The starting design is a nanobody directed at 40S ribosomal protein S7 from Paramecium. All structures and binding effects here come from computation, and none is an experimental measurement.

Target: MAANKFWKKTELSNLEQQVGVALTQIEQSLADAKNLKLSSVVDYTAKINAKKQVYLVYIPHPCLSVFNKVSSKLLPELEKRLKATILVVAKRTIESKWVKSHRSQTRPNSRTLTSVYDAILEDLVAPTFILGRRTRVRVDGTKFYRIFLDEQDKAELEPRLDAVKAVYKLLTTRDLEFEFRRDDVFYSKRGASKKVQRKQ

Starting nanobody: QVQLQESGGGLVQAGGSLRLSCAASGSDLGLNPMGWYRQAPGKQRELVAAIYRKGRTDYANSVKGRFTISRDNAANTVYLQMNSLKPEDTAVYYCNVIERLRRPGIPDYWGQGTQVTVSS

Here is the predicted structure of the unmutated complex.
Amino acid sequence: MAANKFWKKTELSNLEQQVGVALTQIEQSLADAKNLKLSSVVDYTAKINAKKQVYLVYIPHPCLSVFNKVSSKLLPELEKRLKATILVVAKRTIESKWVKSHRSQTRPNSRTLTSVYDAILEDLVAPTFILGRRTRVRVDGTKFYRIFLDEQDKAELEPRLDAVKAVYKLLTTRDLEFEFRRDDVFYSKRGASKKVQRKQ
Amino acid sequence: QVQLQESGGGLVQAGGSLRLSCAASGSDLGLNPMGWYRQAPGKQRELVAAIYRKGRTDYANSVKGRFTISRDNAANTVYLQMNSLKPEDTAVYYCNVIERLRRPGIPDYWGQGTQVTVSS
């Protein structure tokens, strides 16, 4: 039962078994989740010194669209049953591990570090959109990233952001600061492209 | 593959009403922002109304109070109810969806357009 929710894993940890059982129970009332498979689950509670349990769930990349469709109903139920904050990302290592040994090409994979790190962040805050990103340098020379999130998602997302920041820091070494803003995509997409040259 | 089909345009007298529909396939309109644009001859395409994932709406000042955008997630269709139409509303109307969830590039898709003509 729990094992059939995990994509080809020889042995499940106790946590993975608990998550698999919970997911199987939720599928009985949420049929759209039946197509969701998991890759692994990692307990981040001690690693980030969290007061509430924090679990990072890896899903196969092909399952990301299924997850995004069901996440608004699935995540609250999963968090309730497991008494934990559940963070979800698509598994990155599928692409990296398999390329070098099976290709005639010398390049290992097609993704840059920056693209992967951006994708991880998008996964962690889904289903909300990242409205913008800014890289800032502190007076001591260290960098941080300002991430703009949709203010309409503030109530659901704000309680999770400390966990997101801490887990993302461990995964990527990047420091995040989140801000909530109004989504203006229809105006910013049109207005940002125009420039007026006054010298010429 | 994302496809958008507008319908409901036509010829109407000033003061009349029309309802435009935009049916989508390949995109879940309940997850993605949608907009109605219009383009009159010789003018730039302009945003008329927008609806966001959580139901917030925005309107151009020229149509506020007269036009209403709405969405039916079960039918995967967005609507533009246009009341108190004026000859200045004459244009080709296009629906647009912005697929943000999976792409940092923010790809968008357009319908073919439907003509609205308001006679005086």

Numbering runs sequentially along each chain, with no antibody scheme. The nanobody surrounds target Phe186 with Pro33 in CDR1, Ala50 and Tyr52 in CDR2, Ile98 in CDR3, and framework Tyr37 and Leu47. CDR2 also forms salt bridges with target Asp153, Glu156 and Arg182, while CDR3 reaches target Phe129, Asp183 and Lys189.

Each candidate is made from, and compared with, the reference, meaning the best design so far. Swaps are always in the nanobody.

## Candidate 1

The swaps are Tyr52→Met + Arg100→Pro + Leu101→Gly. Tyr52 lies against target Phe186 and hydrogen-bonds to the Asp183 backbone. Arg100 pairs with target Asp183 and touches Phe129 and Val185, while Leu101 meets Asn68 and Phe129.

The candidate is predicted to bind far worse, and no reliable placement emerges. Losing an aromatic ring, a salt bridge and a hydrophobic contact together may be too much.

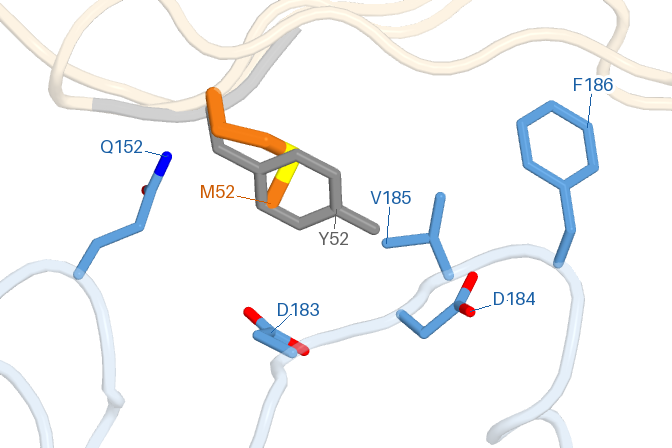
Tyr52→Met near target Asp183 and Phe186, with the old side chain gray, the new one orange and target residues blue. These views use one predicted model apiece and draw its polar contacts as dashes; some don't hold up in repeat predictions, and the text doesn't count them.

## Candidate 2

In Met34→Ser + Ile106→Thr + Asp108→Ser, Met34 only grazes target Phe186. Ile106 hydrogen-bonds through its backbone to target Lys189, which Asp108 also touches.

This set is predicted to bind better and becomes the reference. The nanobody shifts: Thr106 meets target Phe129, Ser108 has no lasting contact, and Ser34 still grazes Phe186. CDR3 may sit better away from Lys189, though no single swap can be credited.

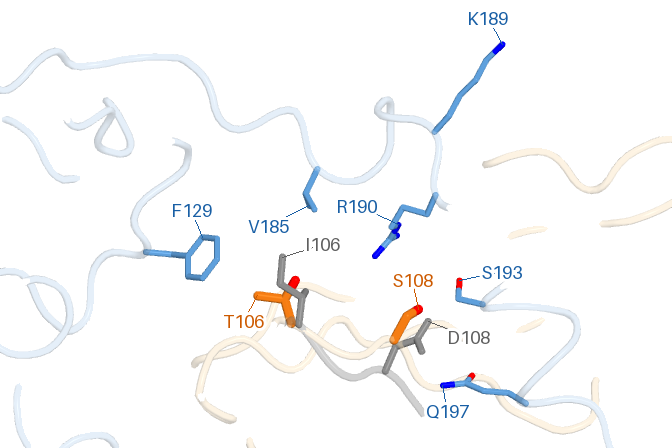
Asp108→Ser and Ile106→Thr, with target Phe129 and Lys189.

## Candidate 3

Lys54→Arg + Arg100→Pro + Arg103→Tyr alters residues that all form salt bridges: Lys54 with target Asp153 and Glu156, Arg100 with Asp183, and Arg103 with Glu122.

The change is predicted to be severely damaging, leaving the binding position uncertain. Proline at 100, shared with candidate 1, is a suspect because it removes the charge and constrains the loop.

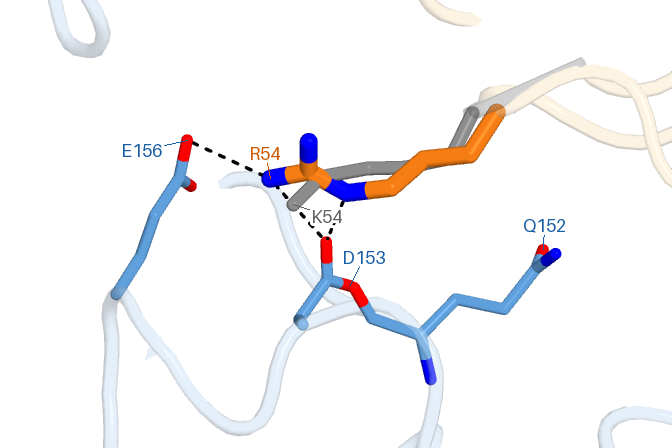
Lys54→Arg beside target Gln152, Asp153 and Glu156.

## Candidate 4

Ser34→Thr + Tyr52→Arg + Ile98→Leu changes residues around target Phe186. Ser34 brushes it, Tyr52 touches it and Asp183, and Ile98 touches it and Val185.

Predicted binding is much worse, with no dependable model of the complex. Arginine may be a poor substitute for a ring beside Phe186, and leucine's different branching could also disturb the fit.

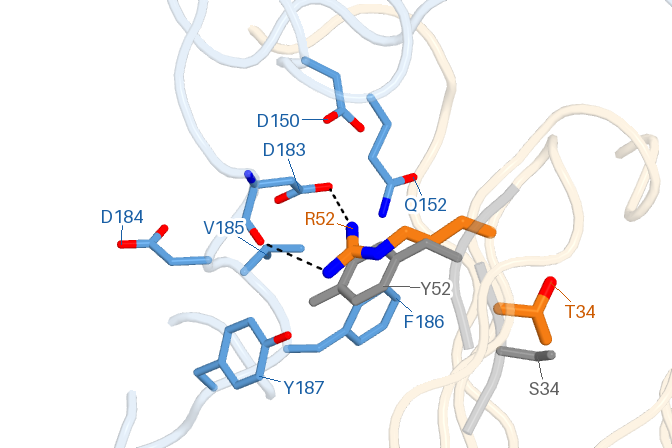
Tyr52→Arg and Ser34→Thr around target Asp183, Val185 and Phe186.

## Candidate 5

Here the swaps are Arg56→Lys + Ile98→Thr. Arg56 touches target Gln152 and Arg182, despite the like charge, and hydrogen-bonds to the Asp183 backbone. Ile98 covers target Val185 and Phe186.

The pair is predicted to bind far worse. In a shifted complex, Lys56 keeps only Gln152 and Thr98 only Val185. Lysine offers fewer hydrogen-bond donors and threonine less hydrophobic surface, and either could matter.

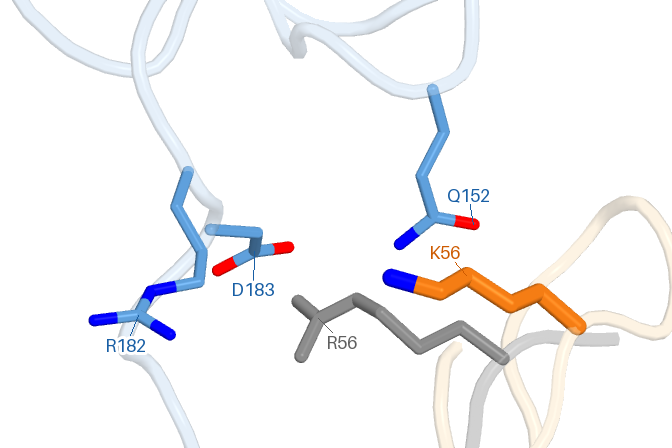
Arg56→Lys with target Gln152, Arg182 and Asp183.

## Candidate 6

Tyr52→Arg + Arg56→Ser + Ser108→Glu replaces Tyr52 and Arg56, both hydrogen-bonded to the target's Asp183 backbone, and Ser108, which has no regular partner.

Heavy damage is predicted, and the nanobody finds no convincing position. Disrupting CDR2's hold around Asp183 is a plausible cause.

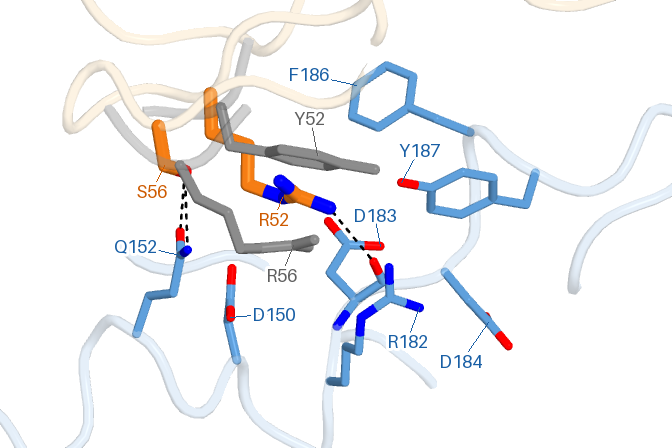
Tyr52→Arg and Arg56→Ser near target Arg182, Asp183 and Phe186.

## Candidate 7

With Arg100→Ser + Arg103→Glu + Ser108→Glu, the changes fall in CDR3. Arg100 pairs with target Asp183 and Arg103 with Glu122, while Ser108 is free.

This candidate is predicted to bind much worse. The nanobody moves, Ser100 retains only target Phe129, Glu103 loses contact, and Glu108 skims Lys189. A far more negative loop probably suits these acidic partners poorly.

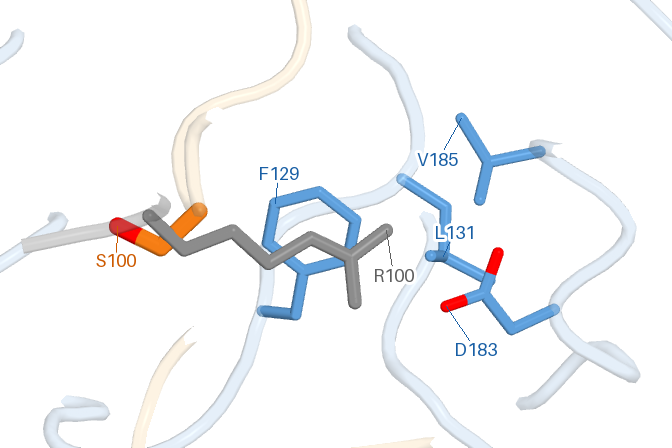
Arg100→Ser with target Phe129, Asp183 and Val185.

## Candidate 8

Pro33→Lys + Arg100→Trp replaces Pro33, which rests on target Val185 and Phe186, and Arg100, the partner of Asp183.

The pair is predicted to bind worse. Lys33 takes over the Asp183 salt bridge, but Trp100 makes no stable contact. As the nanobody shifts, its Tyr37 and Ala50 lose target Phe186, suggesting that the replacement bridge comes at the cost of hydrophobic fit.

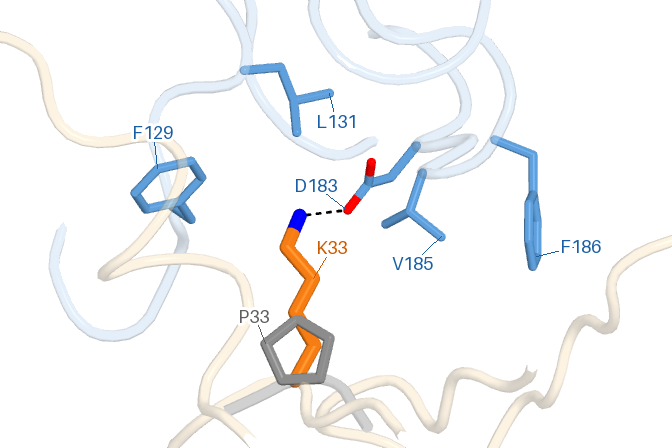
Pro33→Lys near target Asp183, Val185 and Phe186.

## Candidate 9

The swaps are Lys54→Gln + Pro104→Met. Lys54 contacts target Gln152 and forms salt bridges with Asp153 and Glu156. Pro104 has no consistent contact.

Together they are predicted to be advantageous, giving a new reference. Gln54 hydrogen-bonds to target Asp150 and Asp153, so a neutral amide appears able to serve this acidic patch. Met104 stays free, but the complex shifts and nanobody Arg103 gains target Ser115 and Ala119, perhaps because removing proline relaxes the loop.

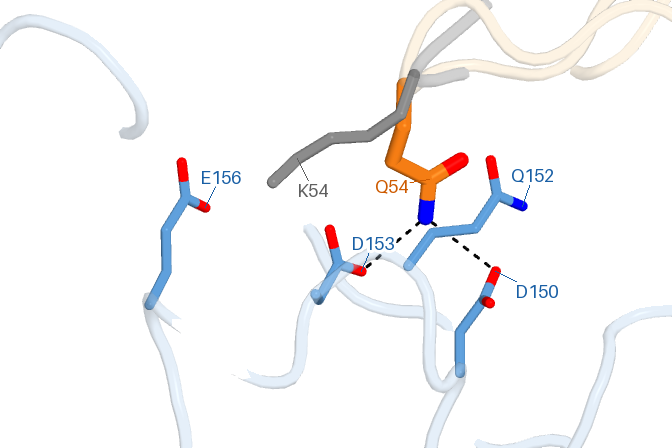
Lys54→Gln among target Asp150, Gln152, Asp153 and Glu156.

## Candidate 10

In Asn32→Leu + Pro33→Asn + Arg103→Gly, Asn32 has no steady partner and Pro33 touches target Phe186. Arg103 lies along target Ser115, Asp118 and Ala119, close to the like-charged Arg92.

The prediction is for far worse binding. Asn33 touches target Val185 and Phe186, Gly103 grazes Glu122, and Leu32 remains unengaged. The shifted nanobody loses contacts from Leu31 to target Asn68, Arg53 to Pro127, and Thr106 to Phe129. Altered loop shape may be responsible.

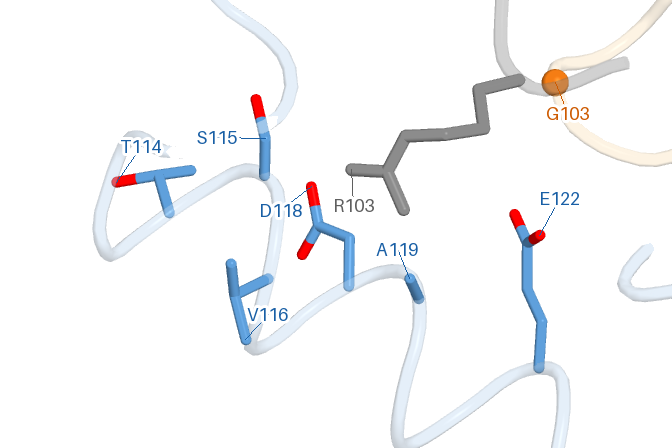
Arg103→Gly with target Ser115, Asp118, Ala119 and Glu122.

## Candidate 11

Leu31→Asn + Pro33→Ile + Ser34→Tyr reworks CDR1. Leu31 contacts target Asn68 and Lys69, Pro33 rests on Phe186, and Ser34 brushes it.

These swaps are predicted to be very damaging. Asn31 only skims target Pro127, while Ile33 and Tyr34 add no new partners. CDR3 moves toward target Glu122 and Ala126, and Arg103 leaves Ser115 and Ala119. The added bulk in CDR1 may unsettle the neighbouring loop.

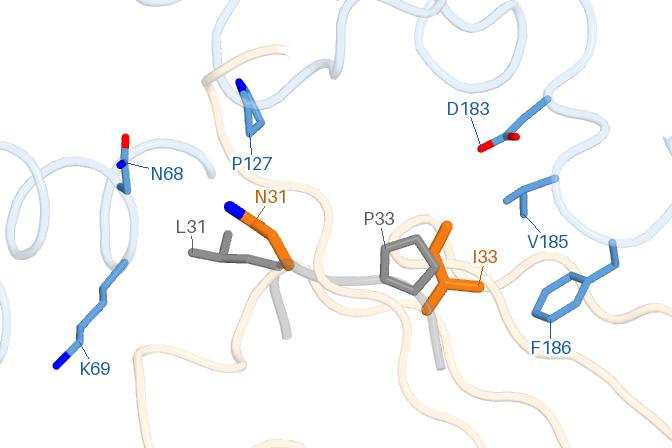
Pro33→Ile and Leu31→Asn with target Asn68, Lys69, Pro127 and Phe186.

## Candidate 12

The set is Ser34→Leu + Arg56→Gln + Arg103→Thr. Ser34 grazes target Phe186, Arg56 touches Gln152 and bonds to the Asp183 backbone, and Arg103 contacts Ser115, Asp118 and Ala119.

It is predicted to bind far worse. After a shift, Leu34 still only grazes Phe186, Gln56 bonds to Gln152 instead of Asp183, and Thr103's backbone bonds to target Glu122. Nanobody Leu31 and Thr106 lose target Asn68 and Phe129. These contacts do not single out a cause.

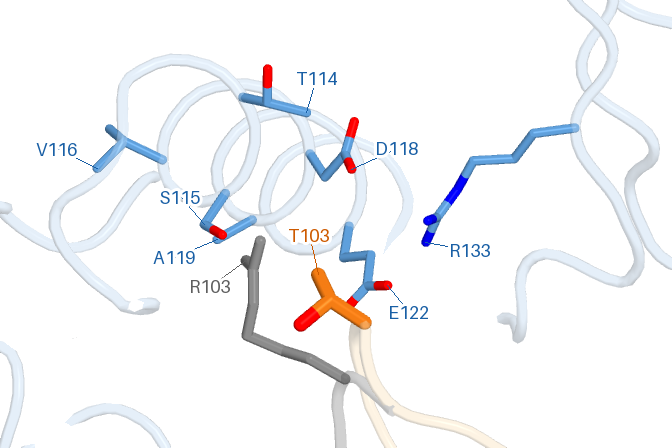
Arg103→Thr near target Ser115, Ala119 and Glu122.

## Candidate 13

Pro33→Asn + Arg103→Gly + Pro107→Ala replaces Pro33 at target Phe186, Arg103 along Ser115, Asp118 and Ala119, and Pro107, which has no lasting contact.

This combination is predicted to bind better and becomes the reference. Asn33 touches target Val185 and Phe186, and Gly103's backbone hydrogen-bonds to Glu122. Ala107 stays free. In the shifted complex, nanobody Arg100 adds target Leu131 and a salt bridge with Asp184, and Met104 reaches Ile130. Leu31 and Arg53 lose target Asn68 and Pro127, and Arg56 loses its Asp183 bond.

Candidate 10 shares Asn33 and Gly103, so the difference lies in keeping Asn32, introducing Ala107, or both. A less constrained CDR3 may settle better against the target.

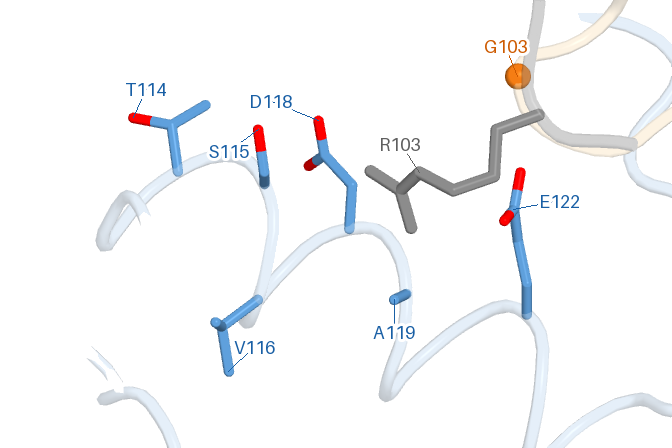
Arg103→Gly beside target Ser115, Asp118, Ala119 and Glu122.

## Candidate 14

In Ala50→Tyr + Ile51→Met, Ala50 sits against target Phe186 and Ile51 just brushes it.

The swaps are predicted to be tolerated, with binding about unchanged, and the reference stays. The nanobody adopts a different orientation, with Tyr50 on target Val185 and Met51 out of contact. The larger ring may not fit the original arrangement.

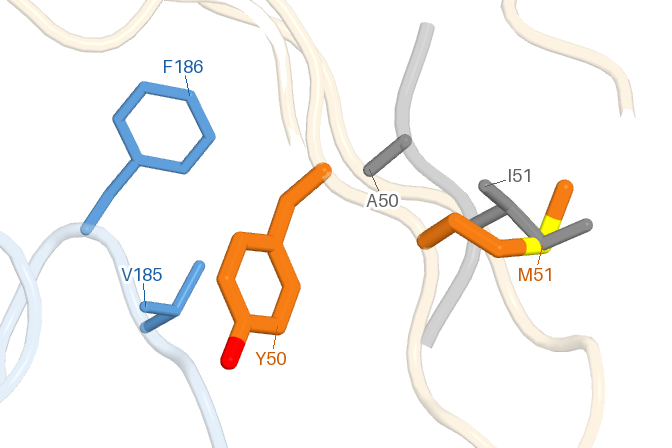
Ala50→Tyr and Ile51→Met with target Val185 and Phe186.

## Candidate 15

The swaps are Asn33→Met + Gln54→Ser + Arg100→His. Asn33 touches target Val185 and Phe186, Gln54 hydrogen-bonds to Asp150, Gln152 and Asp153, and Arg100 pairs with Asp183 and Asp184.

Much worse binding is predicted. Met33 keeps the same partners, but Ser54 retains only Gln152. His100 preserves the hydrophobic contacts but has just a hydrogen bond to Asp183 in place of the salt bridges. Nanobody Asp58 also loses its bridge to target Arg182. Weaker engagement of the aspartates is a likely reason.

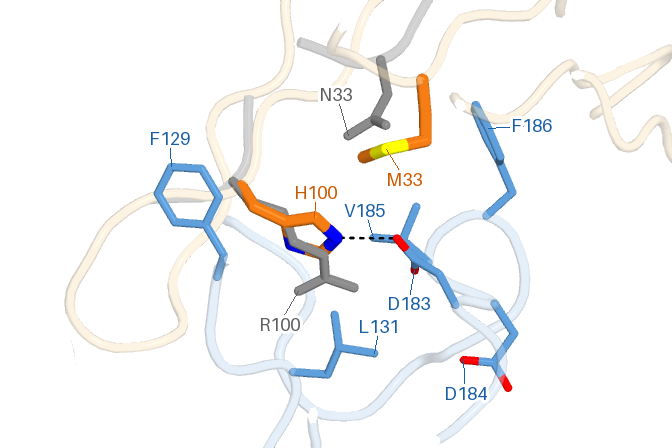
Arg100→His and Asn33→Met with target Asp183, Asp184, Val185 and Phe186.

## The best design and what the target wants

Candidate 13 is the best overall and is predicted to bind far better than the start. It carries Pro33→Asn + Met34→Ser + Lys54→Gln + Arg103→Gly + Pro104→Met + Ile106→Thr + Pro107→Ala + Asp108→Ser.

Final nanobody: QVQLQESGGGLVQAGGSLRLSCAASGSDLGLNNSGWYRQAPGKQRELVAAIYRQGRTDYANSVKGRFTISRDNAANTVYLQMNSLKPEDTAVYYCNVIERLRGMGTASYWGQGTQVTVSS

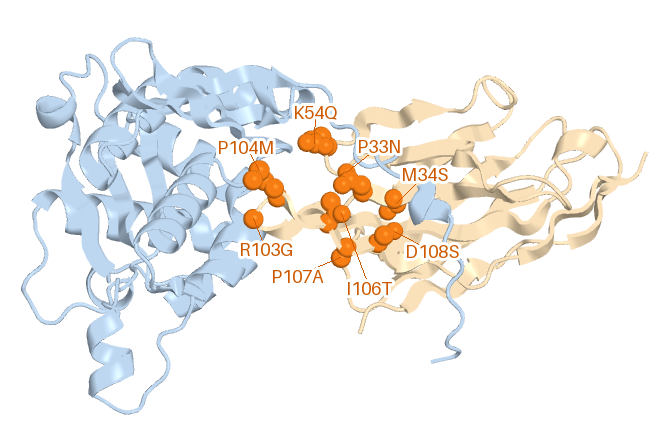
The final complex, with the target pale blue, the nanobody pale orange and side chains that differ from the start as orange spheres.

The predictions favor a close, largely hydrophobic fit around target Val185 and Phe186, built from nanobody Leu47, a small Ala50, aromatic Tyr52 and branched Ile98, with Asn33 and Tyr37 alongside. They also favor arginine at 100, whose long chain lies across target Phe129, Leu131 and Val185 while its charge meets Asp183 and Asp184.

In CDR2, the favored arrangement has Gln54 hydrogen-bonding to target Asp150, Gln152 and Asp153, with Arg53 paired to Asp153, Arg56 against Gln152, and Asp58 paired to Arg182. In CDR3, Arg102 pairs with target Glu122 and Asp123, Gly103 offers its backbone to Glu122, and Met104 lies along Ile130, Gly132 and Arg133.

Every candidate that replaces Tyr52, Arg56, Ile98 or Arg100, enlarges Ser34, or adds glutamate to CDR3 is predicted to bind worse. These are the changes to avoid, although each comes with other swaps and its individual cost is uncertain.